The target was an ArsR/SmtB family transcription factor from Spirosoma sp. KNUC1025.

Target sequence: MSSPLKDVKVGKTAALLKSIAHPIRLRILLALTKKSGITVSALQGQLQVELTQLSRYLKLMAGQGILRRRRKGNEIYYSIANDALQKALTVFIAQQE

Starting minibinder sequence: SEEERKRKEELRKRAVELQFKAAEKVAEMSDEEIAEKLEKADVSEEILIKALVGLALVLAGIADEETGAKKIAAMGKSEKDLEELIELYESLLQ

The two are predicted to dock like this:
């Protein structure tokens, strides 16, 4: 059912841990969990992080397969690409309320 | 039952303690070492990802002991789930 995929997933999961164990990156993920797909400009407003730094984090996380970049009209949106990660973050947000 | 509730509380407390210890250890480990230890833990993918989110929150300084306990409760609703979390964290500490 998933032995070969589980082995690959475990390796990527270790890299995932190291990538998301960062306050700003984790705040990005939490924001994207609450609202699927938001623009860089909307994220900047919510997180109040410098645009250059935010863009760098988003590009890095997209390159790692953590985020998905999608164009809708003239705007670029980011969303969480890993379904298991989004589910886990959703559970965390629900417990805070 | 009262016995079942008390055992789950004990497992939950243990899992939270291990979570904080594992987070400290993971901060010093390479990606390869982490992956090796995670493969030894025989846990479901769902529990694995949830545990790693919990570790990330601790490492990022967002989770204190109370927040960690709430996350463990959300991740492990059964004794089996909590035992899987404990096994995973213990593997990281070895």

All structures and binding effects here were computed from models of the complex, and none was measured.

Lys71 to Met, in helix 4 of the binder, was predicted to strengthen binding. Both side chains lay against the target's Phe92, but methionine offers an aromatic ring a flexible, nonpolar surface with no charge to accommodate, which probably explains the gain. Elsewhere, binder Asp31 and Ile34 picked up contacts with the target's Lys18 and Leu17, respectively. This variant became the working design.

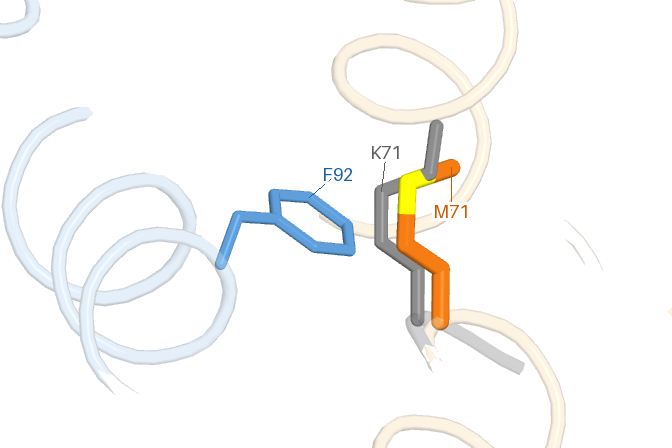
Binder Lys71 to Met beside target Phe92, with the old side chain in gray, the new one in orange and the target's residues in blue. These views use one predicted model apiece and draw its polar contacts as dashes; the text goes by what most predictions agree on, which may be fewer bonds.

Lys50 to His, in binder helix 3, came out about neutral for predicted binding. Histidine rested on the target's Ala88 just as lysine had. A methyl group offers neither side chain a polar partner, so there may have been little to choose between them. Lys50 stayed.

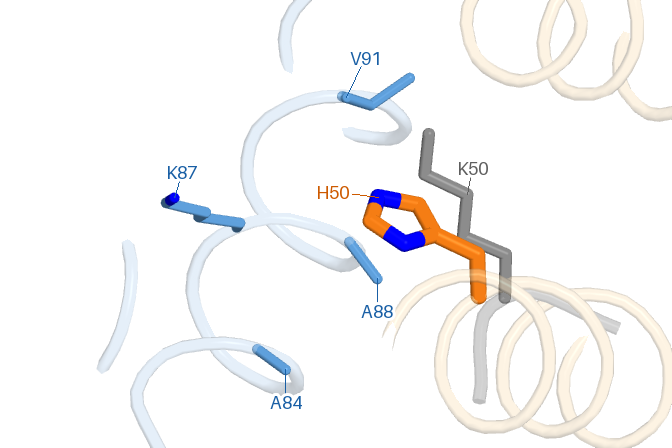
Binder Lys50 to His, with target Ala84, Lys87, Ala88 and Val91.

Once Val26 to Asp and Ala56 to Lys were introduced together, the modelled interaction weakened. Binder Val26, in helix 1, had covered the target's Leu17, and Ala56, in helix 3, had fitted against the target's Ile20 and Ala21. The variant could not be placed reliably on the target, so its new contacts were unknown. Putting charges on two greasy spots is a plausible cause, though their shares could not be separated. Neither substitution was kept.

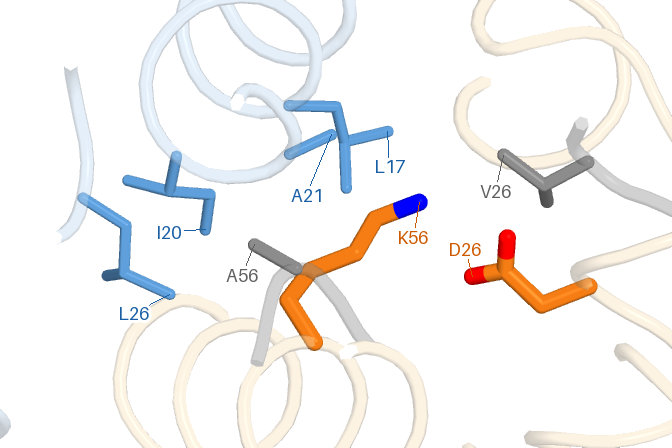
Binder Val26 to Asp and Ala56 to Lys, with target Leu17, Ile20, Ala21 and Leu26.

Given Ile34 to Glu with Glu45 to Gly, the expected binding was diminished. Binder Ile34, in helix 2, had touched the target's Ala14, Leu17 and Lys18, while Glu45, in helix 3, had lain along the target's Lys9 and formed a salt bridge with it. Again the binding arrangement was too uncertain to read. Glutamate suits a largely nonpolar patch poorly, and glycine both removes a side chain and tends to loosen a helix, so either could have hurt. The working design was unchanged.

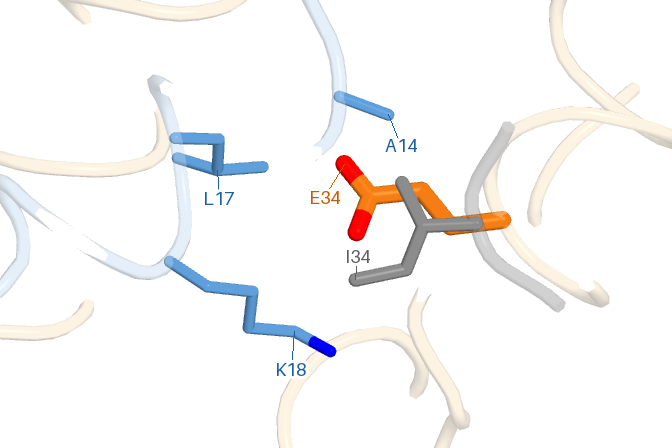
Binder Ile34 to Glu, with target Ala14, Leu17 and Lys18.

Glu39 to Arg in helix 2, together with Ala41 to Val in the following loop, was predicted to strengthen binding. Binder Glu39 had touched the target's Val10, and in the starting model its negative charge sat close to the target's Asp7. Arginine formed a salt bridge with that aspartate and a backbone hydrogen bond to the target's Lys6. Val41 simply retained alanine's backbone hydrogen bond to Lys6. Turning repulsion into attraction is the likelier explanation, although it was not tested alone. Both substitutions were carried forward.

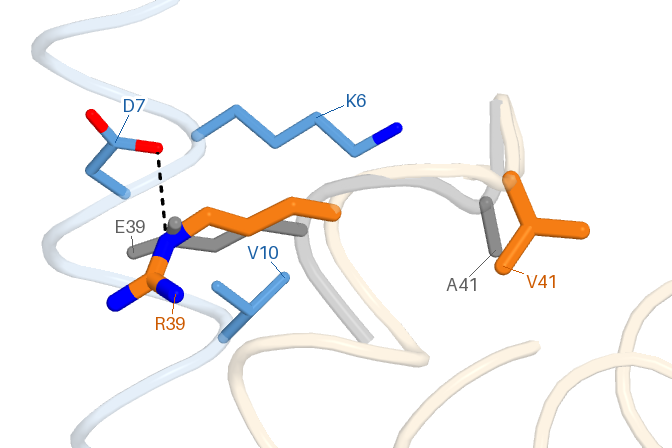
Binder Glu39 to Arg and Ala41 to Val, with target Lys6, Asp7 and Val10.

Glu45 to Leu plus Lys70 to Ala was a large loss for predicted binding. Binder Leu45 found no lasting contact, giving up both the packing and the salt bridge that glutamate had with the target's Lys9. In helix 4, Ala70 still touched the target's Gln95, as lysine had. Losing hold of Lys9 was the visible change, but the shorter side chain at 70 may also have contributed. Both were discarded.

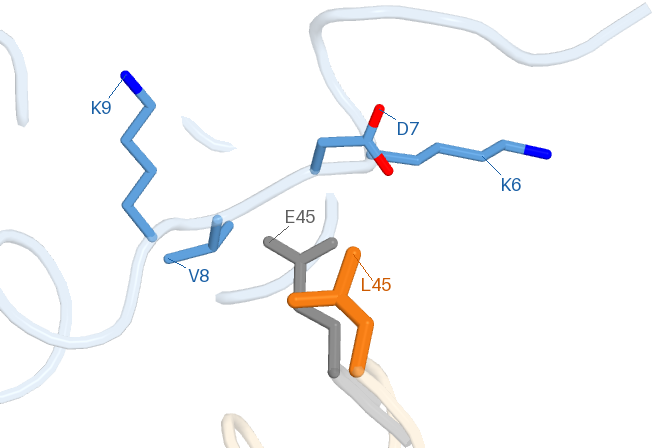
Binder Glu45 to Leu, with target Lys6, Asp7, Val8 and Lys9.

With Asp31 to Glu in helix 2 and Leu59 to Met in helix 3, the modelled interaction strengthened. Binder residue 31 still met the target's Ala15 and Lys18, and residue 59 still met the target's Ala21, so the contacts did not explain the gain. Both new side chains are longer and more flexible and may have settled more comfortably, and glutamate generally suits a helix better than aspartate. The pair entered the working design.

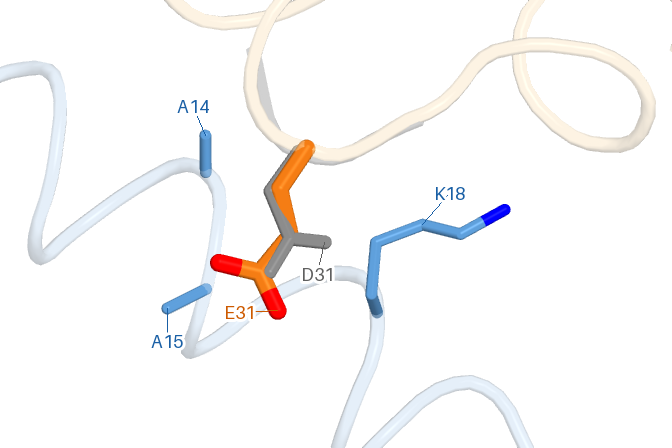
Binder Asp31 to Glu, with target Ala14, Ala15 and Lys18.

Given Ala27 to Asp and Arg39 to His, binding was expected to stay about the same. Binder residue 27, in helix 1, only grazed the target's Lys18 in either form. His39 kept arginine's contact with the target's Ser2 and its backbone hydrogen bond to Lys6, and replaced the salt bridge to Asp7 with hydrogen bonds to Ser2 and Asp7. This suggested that a hydrogen-bonding partner for the aspartate could serve about as well as a full positive charge. Ala27 and Arg39 remained.

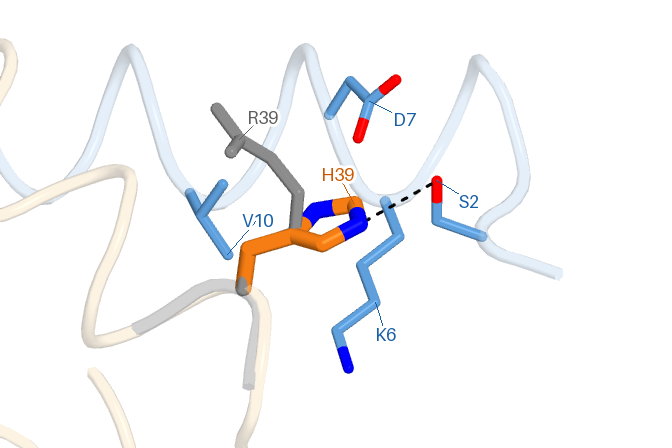
Binder Arg39 to His, with target Ser2, Lys6, Asp7 and Val10.

Met59 to Lys and Met71 to Ala, in binder helices 3 and 4, were together predicted to weaken binding. Lys59 still reached the target's Ala21, but brought a charge to a nonpolar contact. Ala71 merely brushed the target's Phe92 and Gln95, where methionine had sat firmly on the ring. The salt bridge from binder Glu45 to target Lys9 also disappeared. Poorer coverage of Phe92 would fit the earlier result at 71, though either substitution could be responsible. Both methionines stayed.

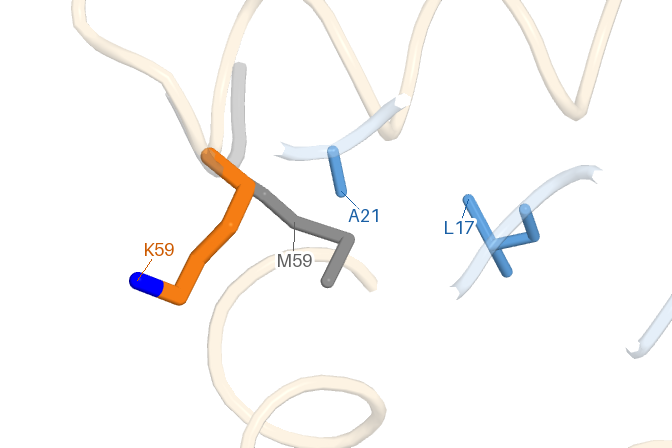
Binder Met59 to Lys, with target Leu17 and Ala21.

Lys70 to Tyr with Ala74 to Tyr, both in helix 4, was a heavy loss for modelled binding. Binder Tyr70 added the target's Val91 to lysine's contact with Gln95, and Tyr74 pressed on Val91, which alanine had only skimmed. Farther away, binder Leu52 and Leu38 gained contacts, while Val26 lost a backbone hydrogen bond to target Lys18, Ile49 left target Thr13, and Lys50 left target Ala88. Two large rings a helical turn apart may have shifted the binder out of its seat. Neither was adopted.

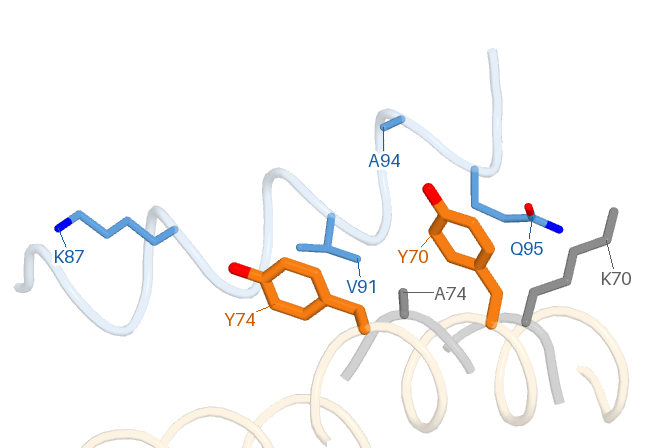
Binder Lys70 to Tyr and Ala74 to Tyr, with target Lys87, Val91, Ala94 and Gln95.

After Lys50 to Tyr and Leu52 to Ala were introduced in helix 3, the predicted interaction strengthened. Binder Tyr50 spanned the target's Ala88 and Val91, where lysine had reached only Ala88. Ala52 gave up leucine's packing against the target's Thr13, keeping just a light touch there and on Leu17. Meanwhile, binder Leu38 came onto Thr13, and Ile34 and Leu55 onto Leu17. The ring may have covered more nonpolar surface while the smaller residue let its neighbours close in, but the two effects were not separated. This became the working design.

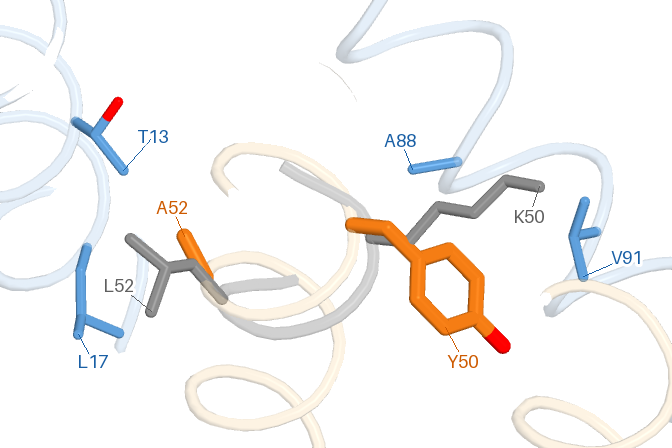
Binder Lys50 to Tyr and Leu52 to Ala, with target Thr13, Leu17, Ala88 and Val91.

Given Ala74 to Lys alone, the expected binding was essentially unaltered. The longer binder side chain lay across the target's Val91 and Gln95, which alanine had hardly reached. At this edge of the interface, the added contact may have been offset by the cost of restraining a flexible lysine. Ala74 was retained.

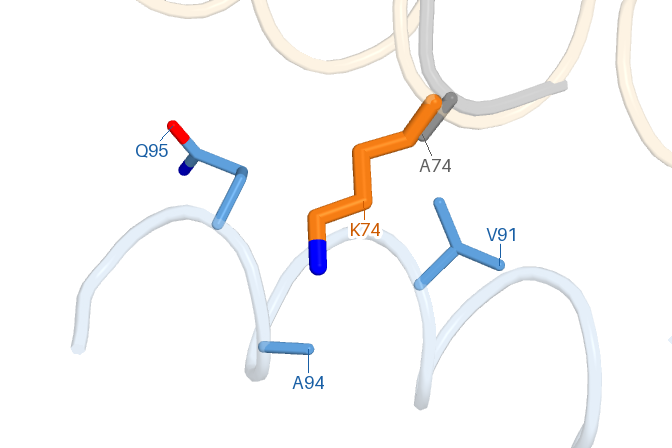
Binder Ala74 to Lys, with target Val91, Ala94 and Gln95.

Asp42 to Glu in a binder loop, with Ala56 to Tyr in helix 3, was predicted to weaken binding greatly. Glu42 formed a salt bridge with the target's Lys6, which aspartate had only approached. Tyr56 kept alanine's contacts with the target's Ile20 and Ala21, reached Leu26 and hydrogen-bonded to the Ile20 backbone. However, binder Val53, Ala60 and Ile62 lost the target's Leu89, Pro23 and Leu26, respectively. The ring probably wedged open a close-fitting area, costing more than the new bonds returned. The pair was dropped.

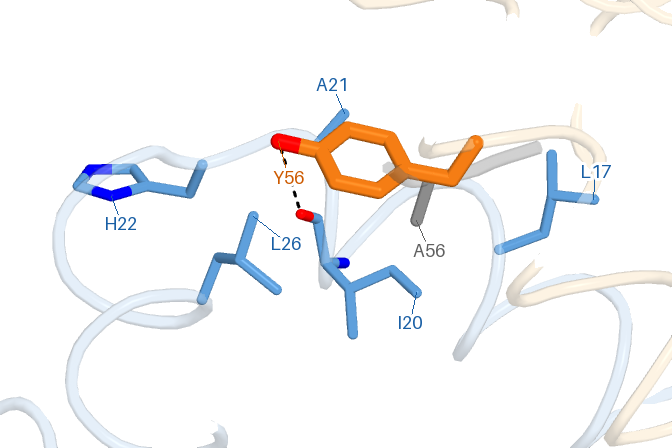
Binder Ala56 to Tyr, with target Leu17, Ile20, Ala21, His22 and Leu26.

Ala60 to Val, in binder helix 3, was roughly neutral for predicted binding. Alanine had touched only the target's Pro23, whereas valine also met Ala21, His22 and Leu26. There seemed to be room for a small branched side chain, but the contacts did not show why filling it brought no benefit. The working design kept Ala60.

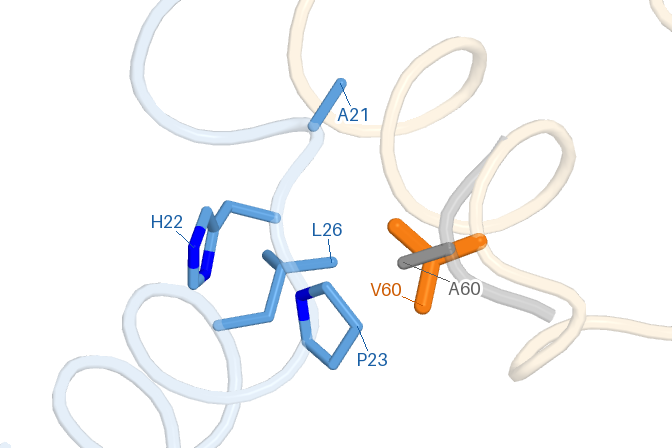
Binder Ala60 to Val, with target Ala21, His22, Pro23 and Leu26.

Once Arg39 to Glu and Ala56 to Gln were introduced, the modelled interaction weakened sharply. Binder Glu39 lost arginine's contacts with the target's Ser2, Lys6 and Asp7 and put a negative charge back beside Asp7. Gln56 hydrogen-bonded to the backbone of the target's Leu17 and Ala21, but binder Val26, Met59 and Ala60 came away from target Leu17, Ala21 and Pro23, respectively. Charge repulsion and crowding were both plausible, and as with tyrosine, a larger residue at 56 came with lost packing nearby. Neither substitution was carried forward.

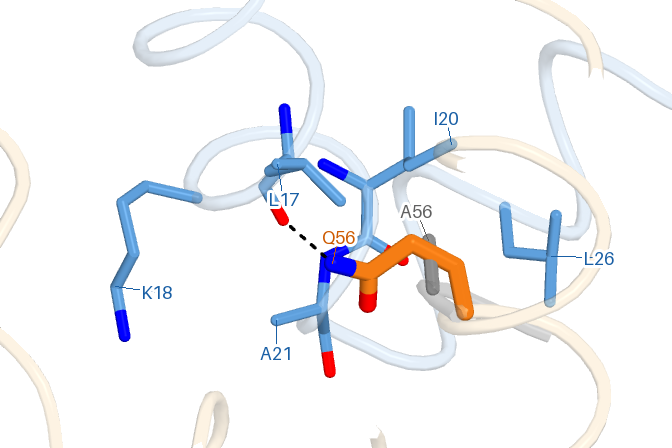
Binder Ala56 to Gln, with target Leu17, Lys18, Ile20, Ala21 and Leu26.

Given Glu46 to Lys in helix 3 and Ala63 to Leu in the loop after it, expected binding hardly moved. Binder Lys46 gave up glutamate's salt bridge with the target's Lys87 and found no stable replacement. Leu63 settled against the target's Phe92, which alanine had scarcely touched. A loss and a gain may have cancelled, or both may have been minor. The working design stayed as it was.

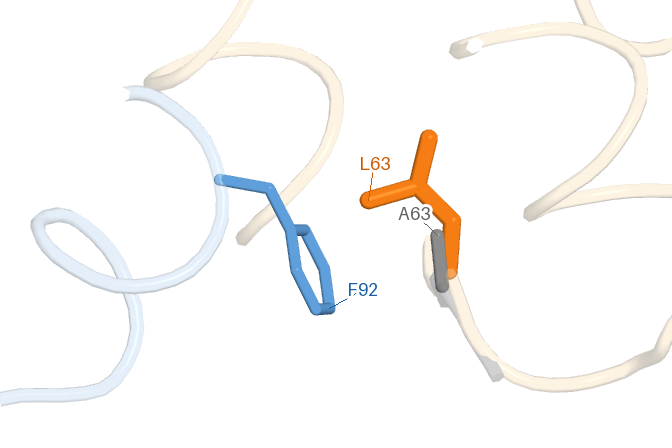
Binder Ala63 to Leu, with target Phe92.

Glu31 to Tyr and Glu45 to Tyr, in binder helices 2 and 3, were predicted to leave binding about as it was. Tyr31 added the target's Gly11 to glutamate's contacts with Ala14 and Ala15. Tyr45 lost the salt bridge to the target's Lys9 but, unlike leucine earlier, still lay against that residue. Staying in contact with Lys9 may therefore matter more than pairing with its charge, unless Tyr31 masked a loss. Both glutamates were kept.

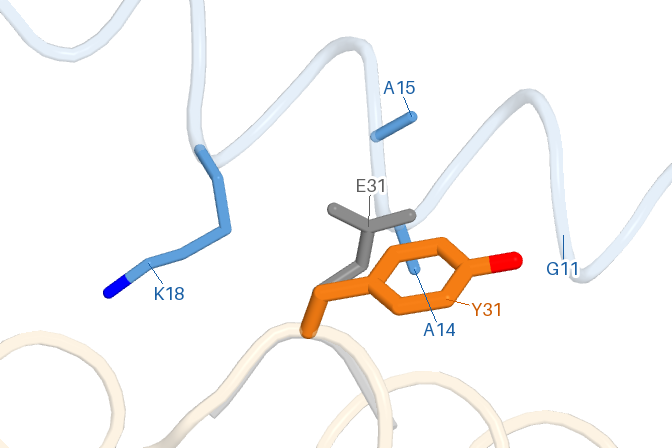
Binder Glu31 to Tyr, with target Gly11, Ala14, Ala15 and Lys18.

Glu31 to Thr by itself was about neutral for modelled binding. The binder's threonine touched the target's Ala14 and Ala15 just as glutamate had, suggesting that this position needed neither a charge nor a long side chain. Glu31 remained.

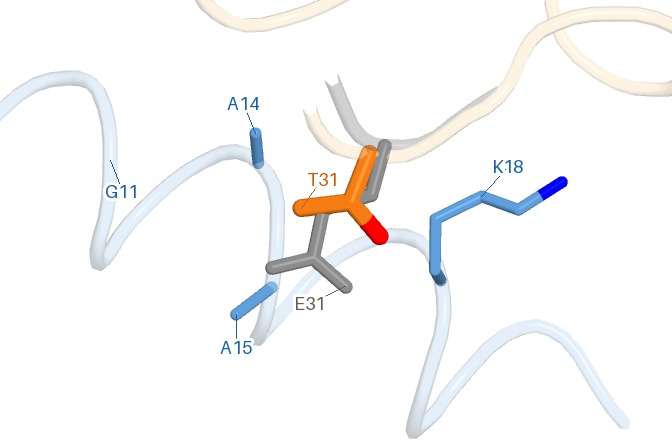
Binder Glu31 to Thr, with target Gly11, Ala14, Ala15 and Lys18.

The best design overall carried Asp31 to Glu, Glu39 to Arg, Ala41 to Val, Lys50 to Tyr, Leu52 to Ala, Leu59 to Met and Lys71 to Met. Its predicted binding was far better than that of the starting design, and its interface was modelled with confidence.

Final sequence: SEEERKRKEELRKRAVELQFKAAEKVAEMSEEEIAEKLRKVDVSEEILIYAAVGLALVMAGIADEETGAKMIAAMGKSEKDLEELIELYESLLQ

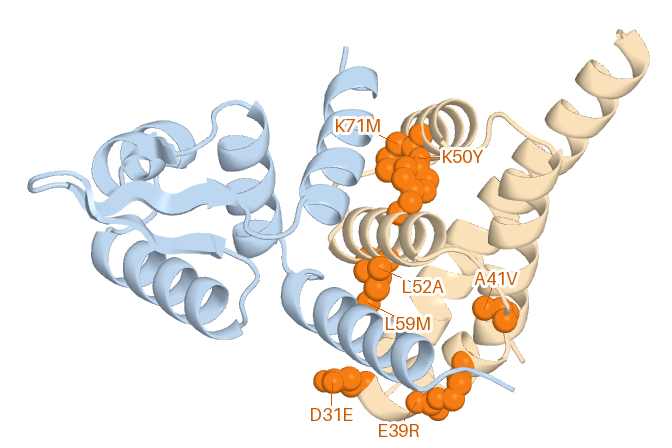
The whole final complex, with the target in pale blue, the binder in pale orange and the side chains that differ from the start as orange spheres.

For this target, the predictions favored a close, mostly nonpolar fit. Binder Val26, Ile34 and Leu55 covered the target's Leu17, Ala56 sat against Ile20 and Ala21, and Met59 also met Ala21. On the target's C-terminal helix, Met71 was preferred to lysine against Phe92, which binder Leu57 and Ile62 also touched. Tyrosine at binder position 50, across target Ala88 and Val91, was favored in combination with alanine at 52. Toward the target's N-terminus, the models favored arginine or histidine at binder position 39 to engage Asp7, and a side chain at 45 that stayed against Lys9, such as glutamate or tyrosine. Binder position 31 was tolerant, and extra contact from valine at 60 or lysine at 74 brought no predicted gain.

The predictions argued against anything large at binder position 56, an acid at 39, charges at the nonpolar positions 26, 34 and 59, glycine or leucine at 45, alanine at 70 or 71, and tyrosines at both 70 and 74. All of these warnings came from paired substitutions, so individual blame is an inference. The most consistent was position 56, where every larger residue appeared in a variant with weaker predicted binding, even when it made new hydrogen bonds.